Designing an antibody Fv against the PTS transporter subunit EIIB

The target, PTS transporter subunit EIIB from Reinekea: MPEGGVAAEPADSVQPTAASPEHQQRASALLQELGGKDNVIGVLACATSRLRIELRQETQLDDTVLKTLGVTHVMKISDQVVHLLMGEQAADTEQALQSLLA

The starting Fv, numbered sequentially along each chain: VH: QVQLVQSGAEVKKPGASVKVSCKASGYTLTSYEMNWVRQATGQGLEWMGGMFLLDGWTGYAQKFQGRVTMTTNTAISTAYMELSSLRSEDTAVYYCVRPPNGPRGGDGDDWTAPWGQGTLVTVSS VL: QSVLTQPPSASGTPGQRVTISCSGSSSNIEDSDVSWYQQLPGTAPKLLIYSNSKRASGVPDRFSGSKSGTSASLAIGGLQSEDEADYYCAAEYYDDNWYTVFGGGTRLTVL

In silico complex, binder last:
């Protein structure tokens, strides 16, 4: 079954797909804006449009920088949980961030 | 195979409350948003509110603030919507729906936006 | 407090292409993904389009969606009699929270 951006397989056969160079660059810049690798506890693409970020501690997010990274809106759920509205880029960005956080 | 199955039709008098249930199967209830939408006869769709349990979020449309309560019983994978102080204009079909905004790749496919079959609530004196 | 505006009705003859518009604002359509739903008489709505232009499983490719600025559009090519239904657009509205807003619906008649 092809893995067109969906569903994990059994644990032994699951392997992160390398993101394209542009998605990796975006993910790296986004990670910096979120306070770096030490501040990001978890990343999860919600549906096809939102990227859920769990932070160790709250950080100030620069809306102008985030917009250049494809984030059109930031939804602050709590001091440690934000959703970034990224549209179609959310899933690929999650993959790239997961690679950087490993 | 994702399904939302709602409780049966209800007839209520003005001033009463109604609690509609929505049993989810084929996916993990707490990993997805659940919305409630109603439709009066011959009218359009009206969003009432929603929940996203992973984050503890619950939000209600302004029109229903103070009259609506949305809850879950995760042990039986069931969501509930309770509407109080019923009026005749609350006569409608009430739907639960999982919008297409849920996490991908969890316990089931999230490429659909399943709707419950609807629950007719009739409010008459 | 967001509003999505659709024409209340649309019509076409079999084989034609019909377009249904959905007008919103920067705070809903422009900033979020648009979905389209089809509702046949007496049934629950059914997802046609999600993420602005992606077809739900089982939806024929004669249905297409698009979005430009603060407007979205559903196009139905090769119109068929079974396409006679009510069509609703939906989007999210974001401020401190998020919530869903529906258009008023468009009743499509196939002549």

All structures and binding outcomes described here were predicted by computation, not measured.

1. The first candidate carried VL E92Q in CDR-L3, where the glutamate formed a salt bridge with target R50. It ranked lower than the starting design and was dropped. No reliable binding pose emerged. Glutamine keeps the size of glutamate but lacks its charge, so the charge was probably what mattered opposite R50.

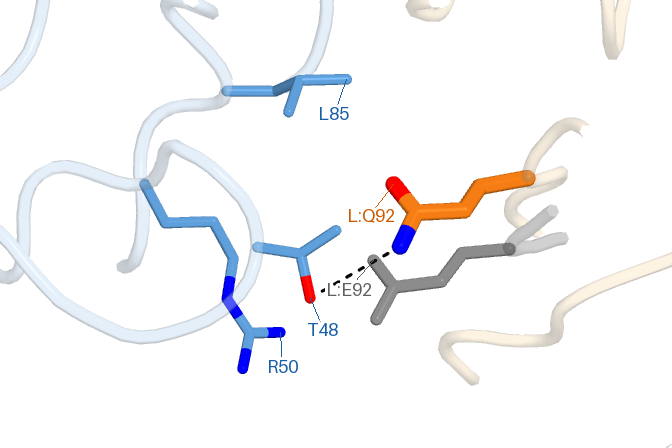
VL E92Q near target T48, R50 and L85, with the old side chain in gray, the new one in orange and target residues in blue. Throughout, dashed lines are the polar contacts of just the one model drawn; some don't hold up in repeat predictions, and the text doesn't count them.

2. VH D55T replaced a CDR-H2 aspartate that formed a salt bridge with target R52 and a hydrogen bond with target H83. The substitution was predicted to destabilize the complex and was not kept. The binder's placement became uncertain, plausibly because a neutral threonine cannot balance the arginine's charge.

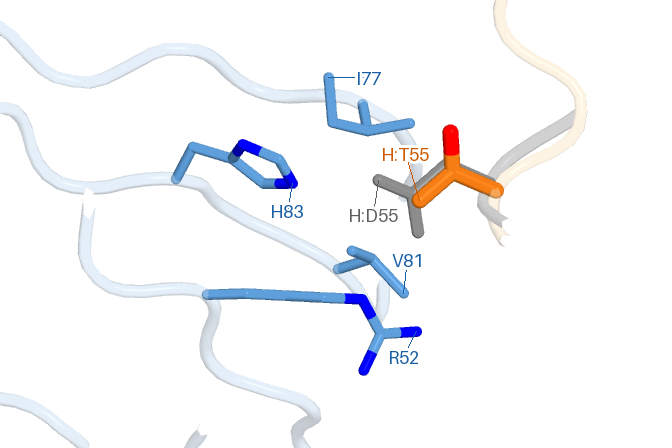
VH D55T, laid onto the earlier pose, with target R52, I77, V81 and H83.

3. In CDR-L2, VL S51T altered a serine that hydrogen-bonded to target T48. The ranking was essentially unchanged, so serine stayed. The threonine rested against target E88 instead, and VL D33 gained contact with target S49. These gains may have offset the lost bond.

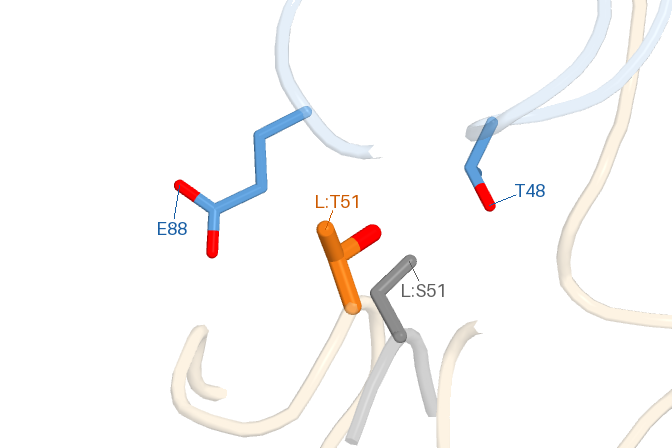
VL S51T beside target T48 and E88.

4. VH G105N added a side chain at a CDR-H3 position with no lasting target contact. The candidate ranked level with the starting design and was set aside. The asparagine found no partner either. Contacts gained elsewhere, from VH N101 to target A47 and from VL D31 to target T72 and H73, brought no net benefit.

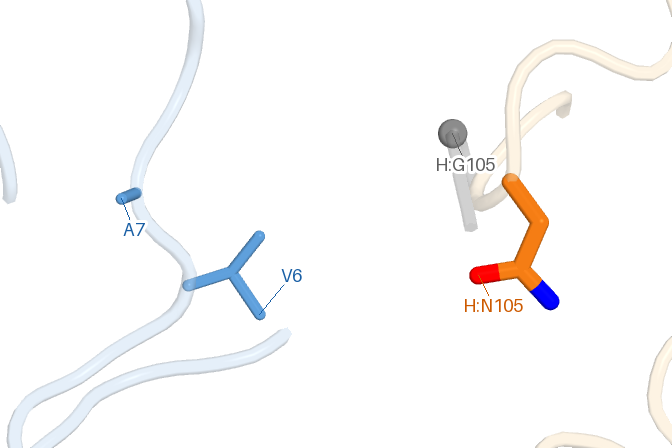
VH G105N with target V6 and A7.

5. VH D55R/VL S32G changed both the aspartate that bonded to target R52 and H83 and a CDR-L1 serine with no regular partner. The pair ranked lower and was discarded. Its pose could not be modelled with confidence. Repulsion between the new arginine and target R52 would fit candidate 2, although the glycine's effect was not separated.

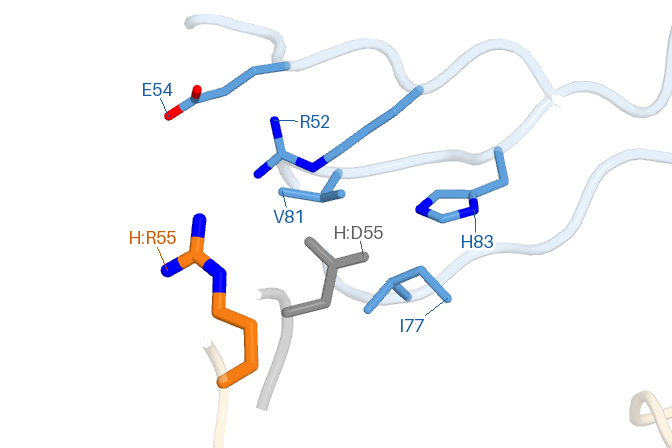
VH D55R, laid onto the earlier pose, with target R52, E54, I77, V81 and H83.

6. VH R104Y/VL S53R replaced a CDR-H3 arginine lying against target A47 and a CDR-L2 serine that made no consistent contact. This candidate ranked higher and became the best design so far. The tyrosine lay across target strand residues L44, C46, R52 and H83, while VL R53 formed a salt bridge with target E88. VH F52 gained contact with target R50, M75 and I77, and VL W98 left R50. Both the aromatic packing and the new charge pair could have helped.

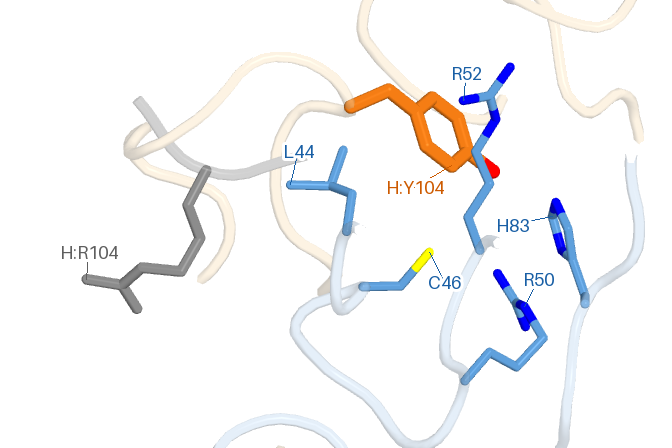
VH R104Y with target L44, C46, R50, R52 and H83, the old binder laid onto the new pose.

7. VH G102L enlarged a CDR-H3 glycine that now only grazed target C46 and A47. A less stable complex was predicted, and glycine was retained. The leucine merely brushed A47. The contacts do not explain the loss, though the loop may need glycine's backbone freedom.

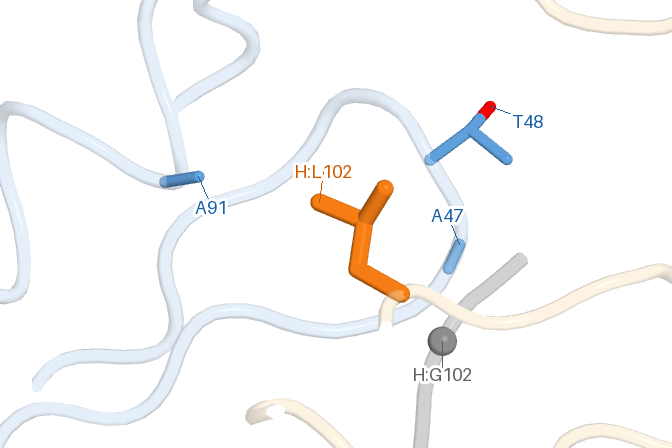
VH G102L with target A47, T48 and A91, the old binder laid onto the new pose.

8. VH Y104L exchanged the ring covering target L44, C46, R52 and H83 for a branched aliphatic side chain. It ranked lower, so tyrosine stayed. The pose shifted, with leucine contacting target A45, A47, T48 and A91. Backbone hydrogen bonds formed to target A45 and A47, but VH F52 lost target R50, M75 and I77. Hydrophobicity alone was apparently not enough, and a flat ring may have suited the strand surface better.

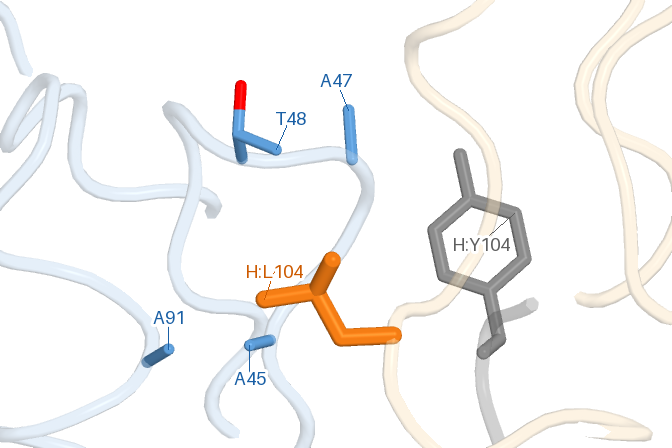
VH Y104L with target A45, A47, T48 and A91, the old binder laid onto the new pose.

9. VL D33I/S51A made two positions nonpolar: a CDR-L1 aspartate resting on target S49, and the serine now in marginal contact with target T48 and E88. The candidate ranked far lower and was rejected. No dependable pose was found. Removing both polar groups beside this polar patch may have been costly, or isoleucine may have fitted poorly.

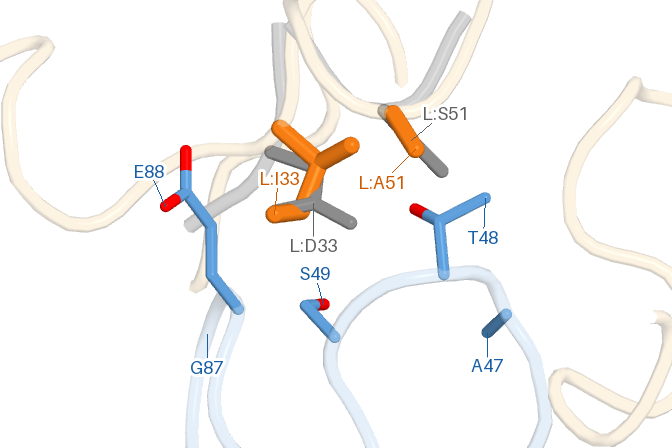
VL D33I/S51A near target A47, T48, S49, G87 and E88.

10. VL D31A/E92P removed a CDR-L1 aspartate touching target T72 and the glutamate paired with target R50. The substitutions were predicted to destabilize the complex and were not adopted. In a shifted pose, the backbone of VL A31 hydrogen-bonded to target T72, while the proline had no lasting contact. Loss of the salt bridge is a likely cause, given candidate 1, but proline could also have distorted CDR-L3.

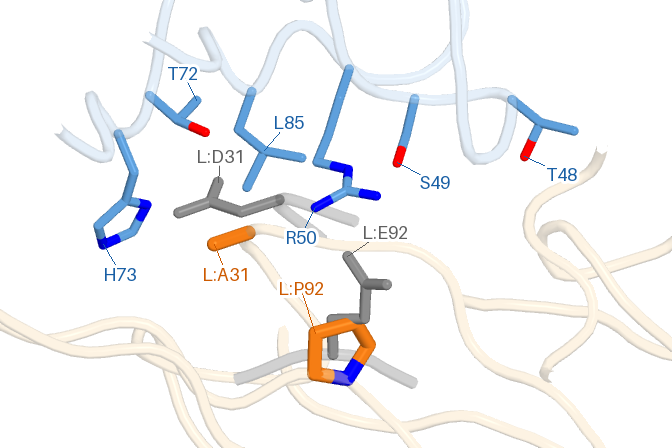
VL D31A/E92P with target T48, S49, R50, T72, H73 and L85.

11. VL D33T put a small, neutral hydroxyl side chain in place of the aspartate against target S49. It ranked higher and was carried forward. The threonine hydrogen-bonded to target T48 and fitted against S49, G87 and E88. As the pose shifted, VH P100 and G102 made backbone hydrogen bonds with target A47 and A45, respectively, and VH W111 reached A45. Removing a negative charge near target E88 may have allowed this arrangement.

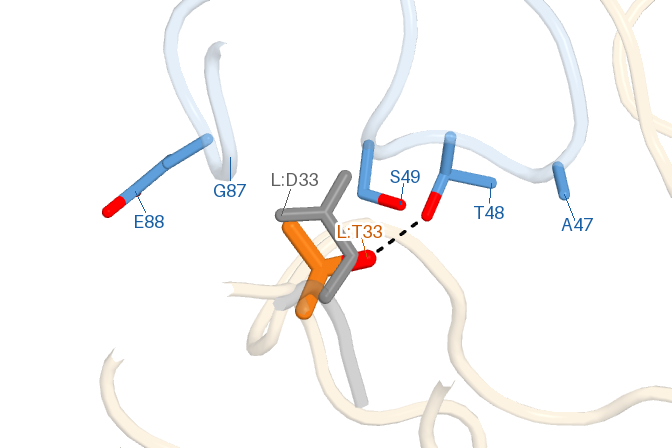
VL D33T with target A47, T48, S49, G87 and E88, the old binder laid onto the new pose.

12. VL T33A/Y50M trimmed the threonine that contacted target T48, S49, G87 and E88, and replaced a framework tyrosine lying on T48. Predicted stability was about the same, and neither substitution was kept. Alanine still touched S49 and G87, and methionine still covered T48. VL D31 and S32 gained target H73 and L85, respectively, while VH W111 lost A45 and T48. The threonine's hydrogen bond thus seemed dispensable in this pairing, suggesting that being small and uncharged mattered more.

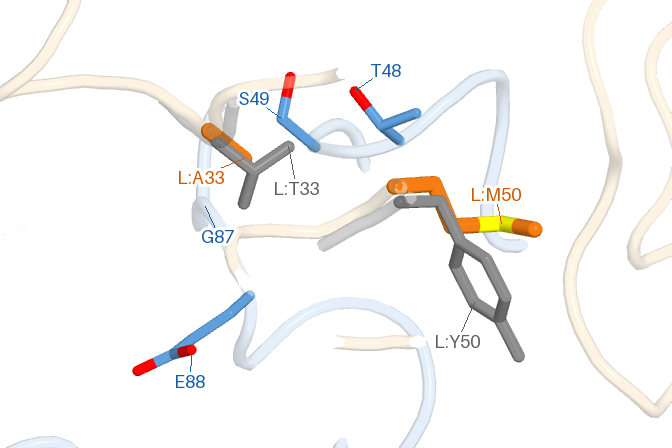
VL T33A/Y50M with target T48, S49, G87 and E88, the old binder laid onto the new pose.

13. VH F52N turned a CDR-H2 phenylalanine, then resting on target H83, into a smaller polar residue. The ranking fell sharply, and phenylalanine remained. Asparagine hardly reached H83, and VL E92 no longer packed against target R50. The ring probably filled space over the target's strands and supported neighbouring contacts.

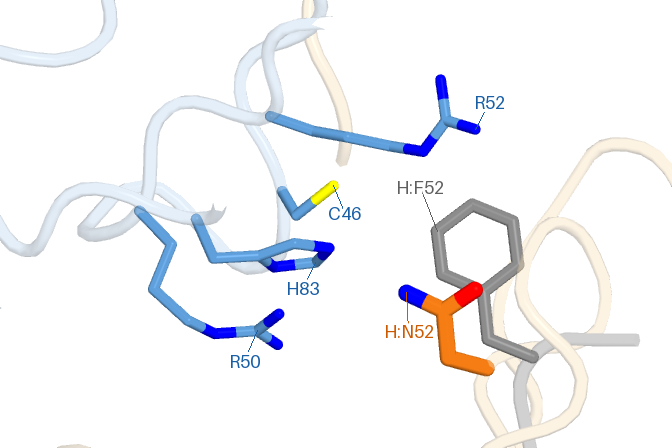
VH F52N with target C46, R50, R52 and H83.

14. VL R55T shortened a CDR-L2 arginine that had no persistent target partner. It ranked alongside the best design so far and was passed over. Threonine also stayed clear of the target, although VH Y32 picked up target L44. The position appeared to contribute little.

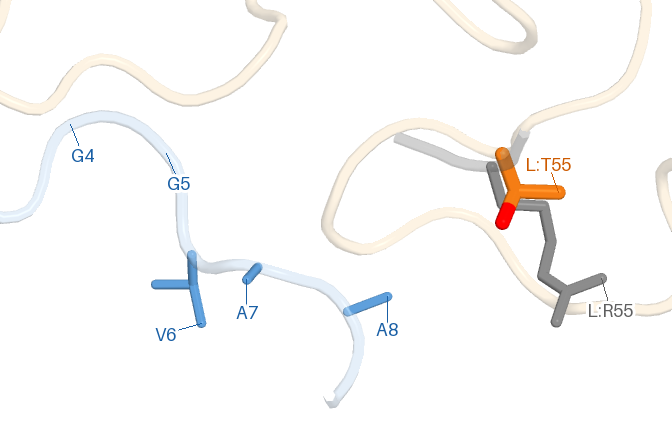
VL R55T with target G4, G5, V6, A7 and A8.

15. In CDR-H1, VH S31R lengthened a serine that only skimmed target L44. The substitution was predicted to stabilize the complex, giving a new best design so far. Arginine also made only slight contact with L44, so its own contacts do not explain the gain. The effect may have been indirect: VH Y32 settled on target L44, VH D55 moved its packing from target I77 to V81, and VL T33 gained a backbone hydrogen bond with target S49 as VL E92 lost its bond there.

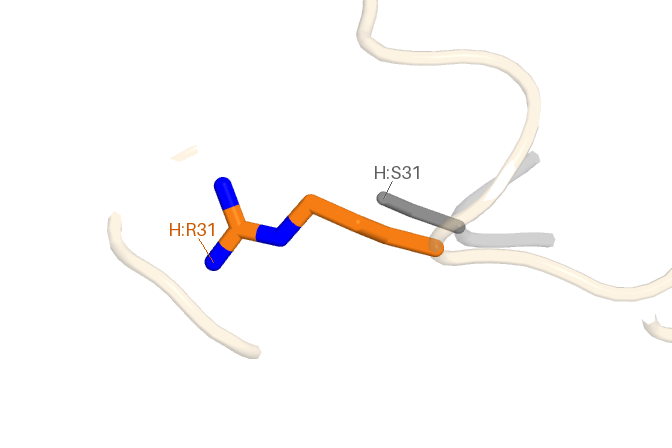
VH S31R, with no target residue close enough to be drawn.

16. VH G102S/VL T33L changed the glycine whose backbone bonded to target A45 and the threonine that bonded to target T48 and S49 and touched G87 and E88. This pair ranked much lower and was abandoned. The pose shifted and those hydrogen bonds disappeared, leaving serine just within reach of target E94 and leucine against S49, G87 and E88. Either substitution could have been responsible, since candidate 7 had disfavored a side chain at VH 102 and candidate 9 had also carried a bulky hydrophobic residue at VL 33.

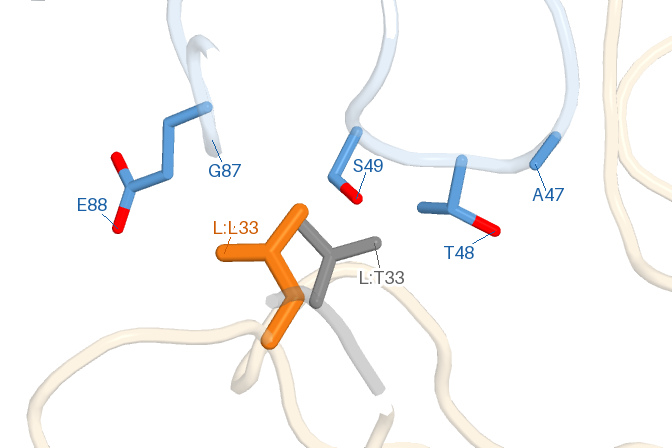
VL T33L with target A47, T48, S49, G87 and E88.

17. VL S35Q extended a CDR-L1 serine that made glancing contact with target T48. The ranking hardly moved, so serine was retained. Glutamine hydrogen-bonded to T48, but VL E92 lost its packing against target R50, and the two effects may have cancelled.

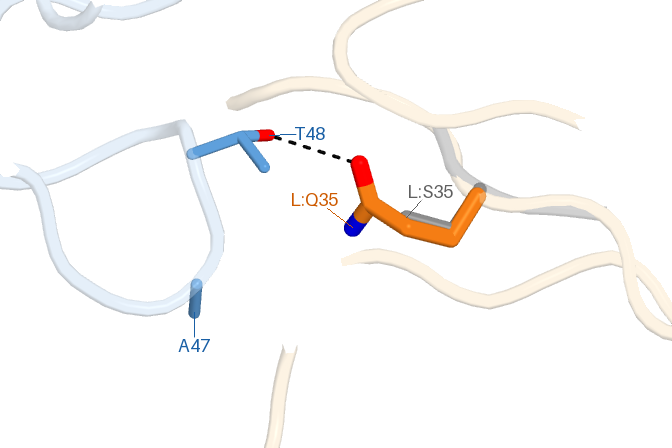
VL S35Q with target A47 and T48, the old binder laid onto the new pose.

18. VH D55T was tried in the current background, where the aspartate lay against target R52 and V81, formed a salt bridge with R52 and hydrogen-bonded to H83. It was predicted to destabilize the complex severely and was rejected. No convincing pose remained, suggesting that the gains elsewhere could not replace this charge pair.

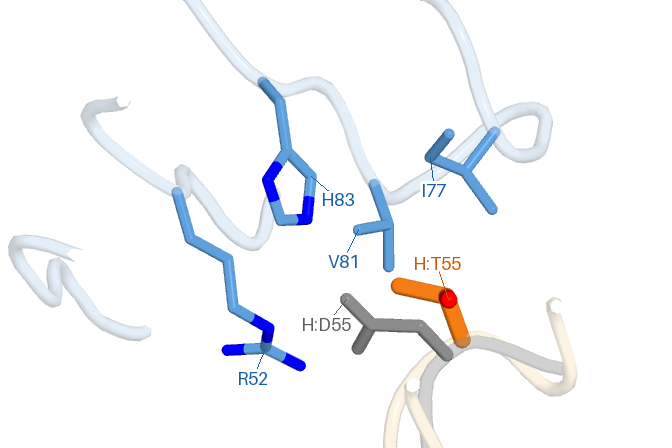
VH D55T, laid onto the earlier pose, with target R52, I77, V81 and H83.

The best design overall was candidate 15, carrying VH S31R/R104Y and VL D33T/S53R. It ranked far higher than the starting design, and its interface was predicted with confidence.

Its sequence: VH: QVQLVQSGAEVKKPGASVKVSCKASGYTLTRYEMNWVRQATGQGLEWMGGMFLLDGWTGYAQKFQGRVTMTTNTAISTAYMELSSLRSEDTAVYYCVRPPNGPYGGDGDDWTAPWGQGTLVTVSS VL: QSVLTQPPSASGTPGQRVTISCSGSSSNIEDSTVSWYQQLPGTAPKLLIYSNRKRASGVPDRFSGSKSGTSASLAIGGLQSEDEADYYCAAEYYDDNWYTVFGGGTRLTVL

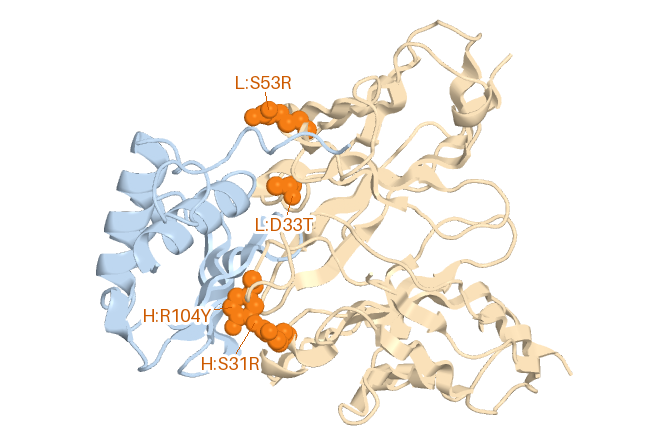
The final complex, with the target in pale blue, the binder in pale orange and side chains that differ from the start as orange spheres.

The predictions favored acidic partners for the arginines on the target's strands: VH E33 and VL E92 for R50, and VH D55 for R52. Every candidate that replaced VL E92 or VH D55 ranked lower. Opposite the target's acidic residues, the final model placed VL R53 at E88 and VL K54 at D92, though neither was tested alone.

Aromatic side chains covered the strand surface, with VH F52 on target R52, VH Y32 on L44, VH W57 on I77, and VL Y94 and W98 together spanning M75, I77, H83 and L85. Phenylalanine was strongly favored over asparagine at VH 52. Tyrosine was favored over leucine at VH 104 and arginine over serine at VH 31, although neither was a steady contact in the final model.

Around target A45 to S49, the predictions favored a close approach, with backbone hydrogen bonds from VH P100 and G102, packing from VH W111 and VL Y50, and a small, uncharged residue such as threonine at VL 33. They argued against losing the acidic anchors, removing the ring at VH 52 or adding bulk at VH 102 and, less certainly, against a large hydrophobic side chain at VL 33.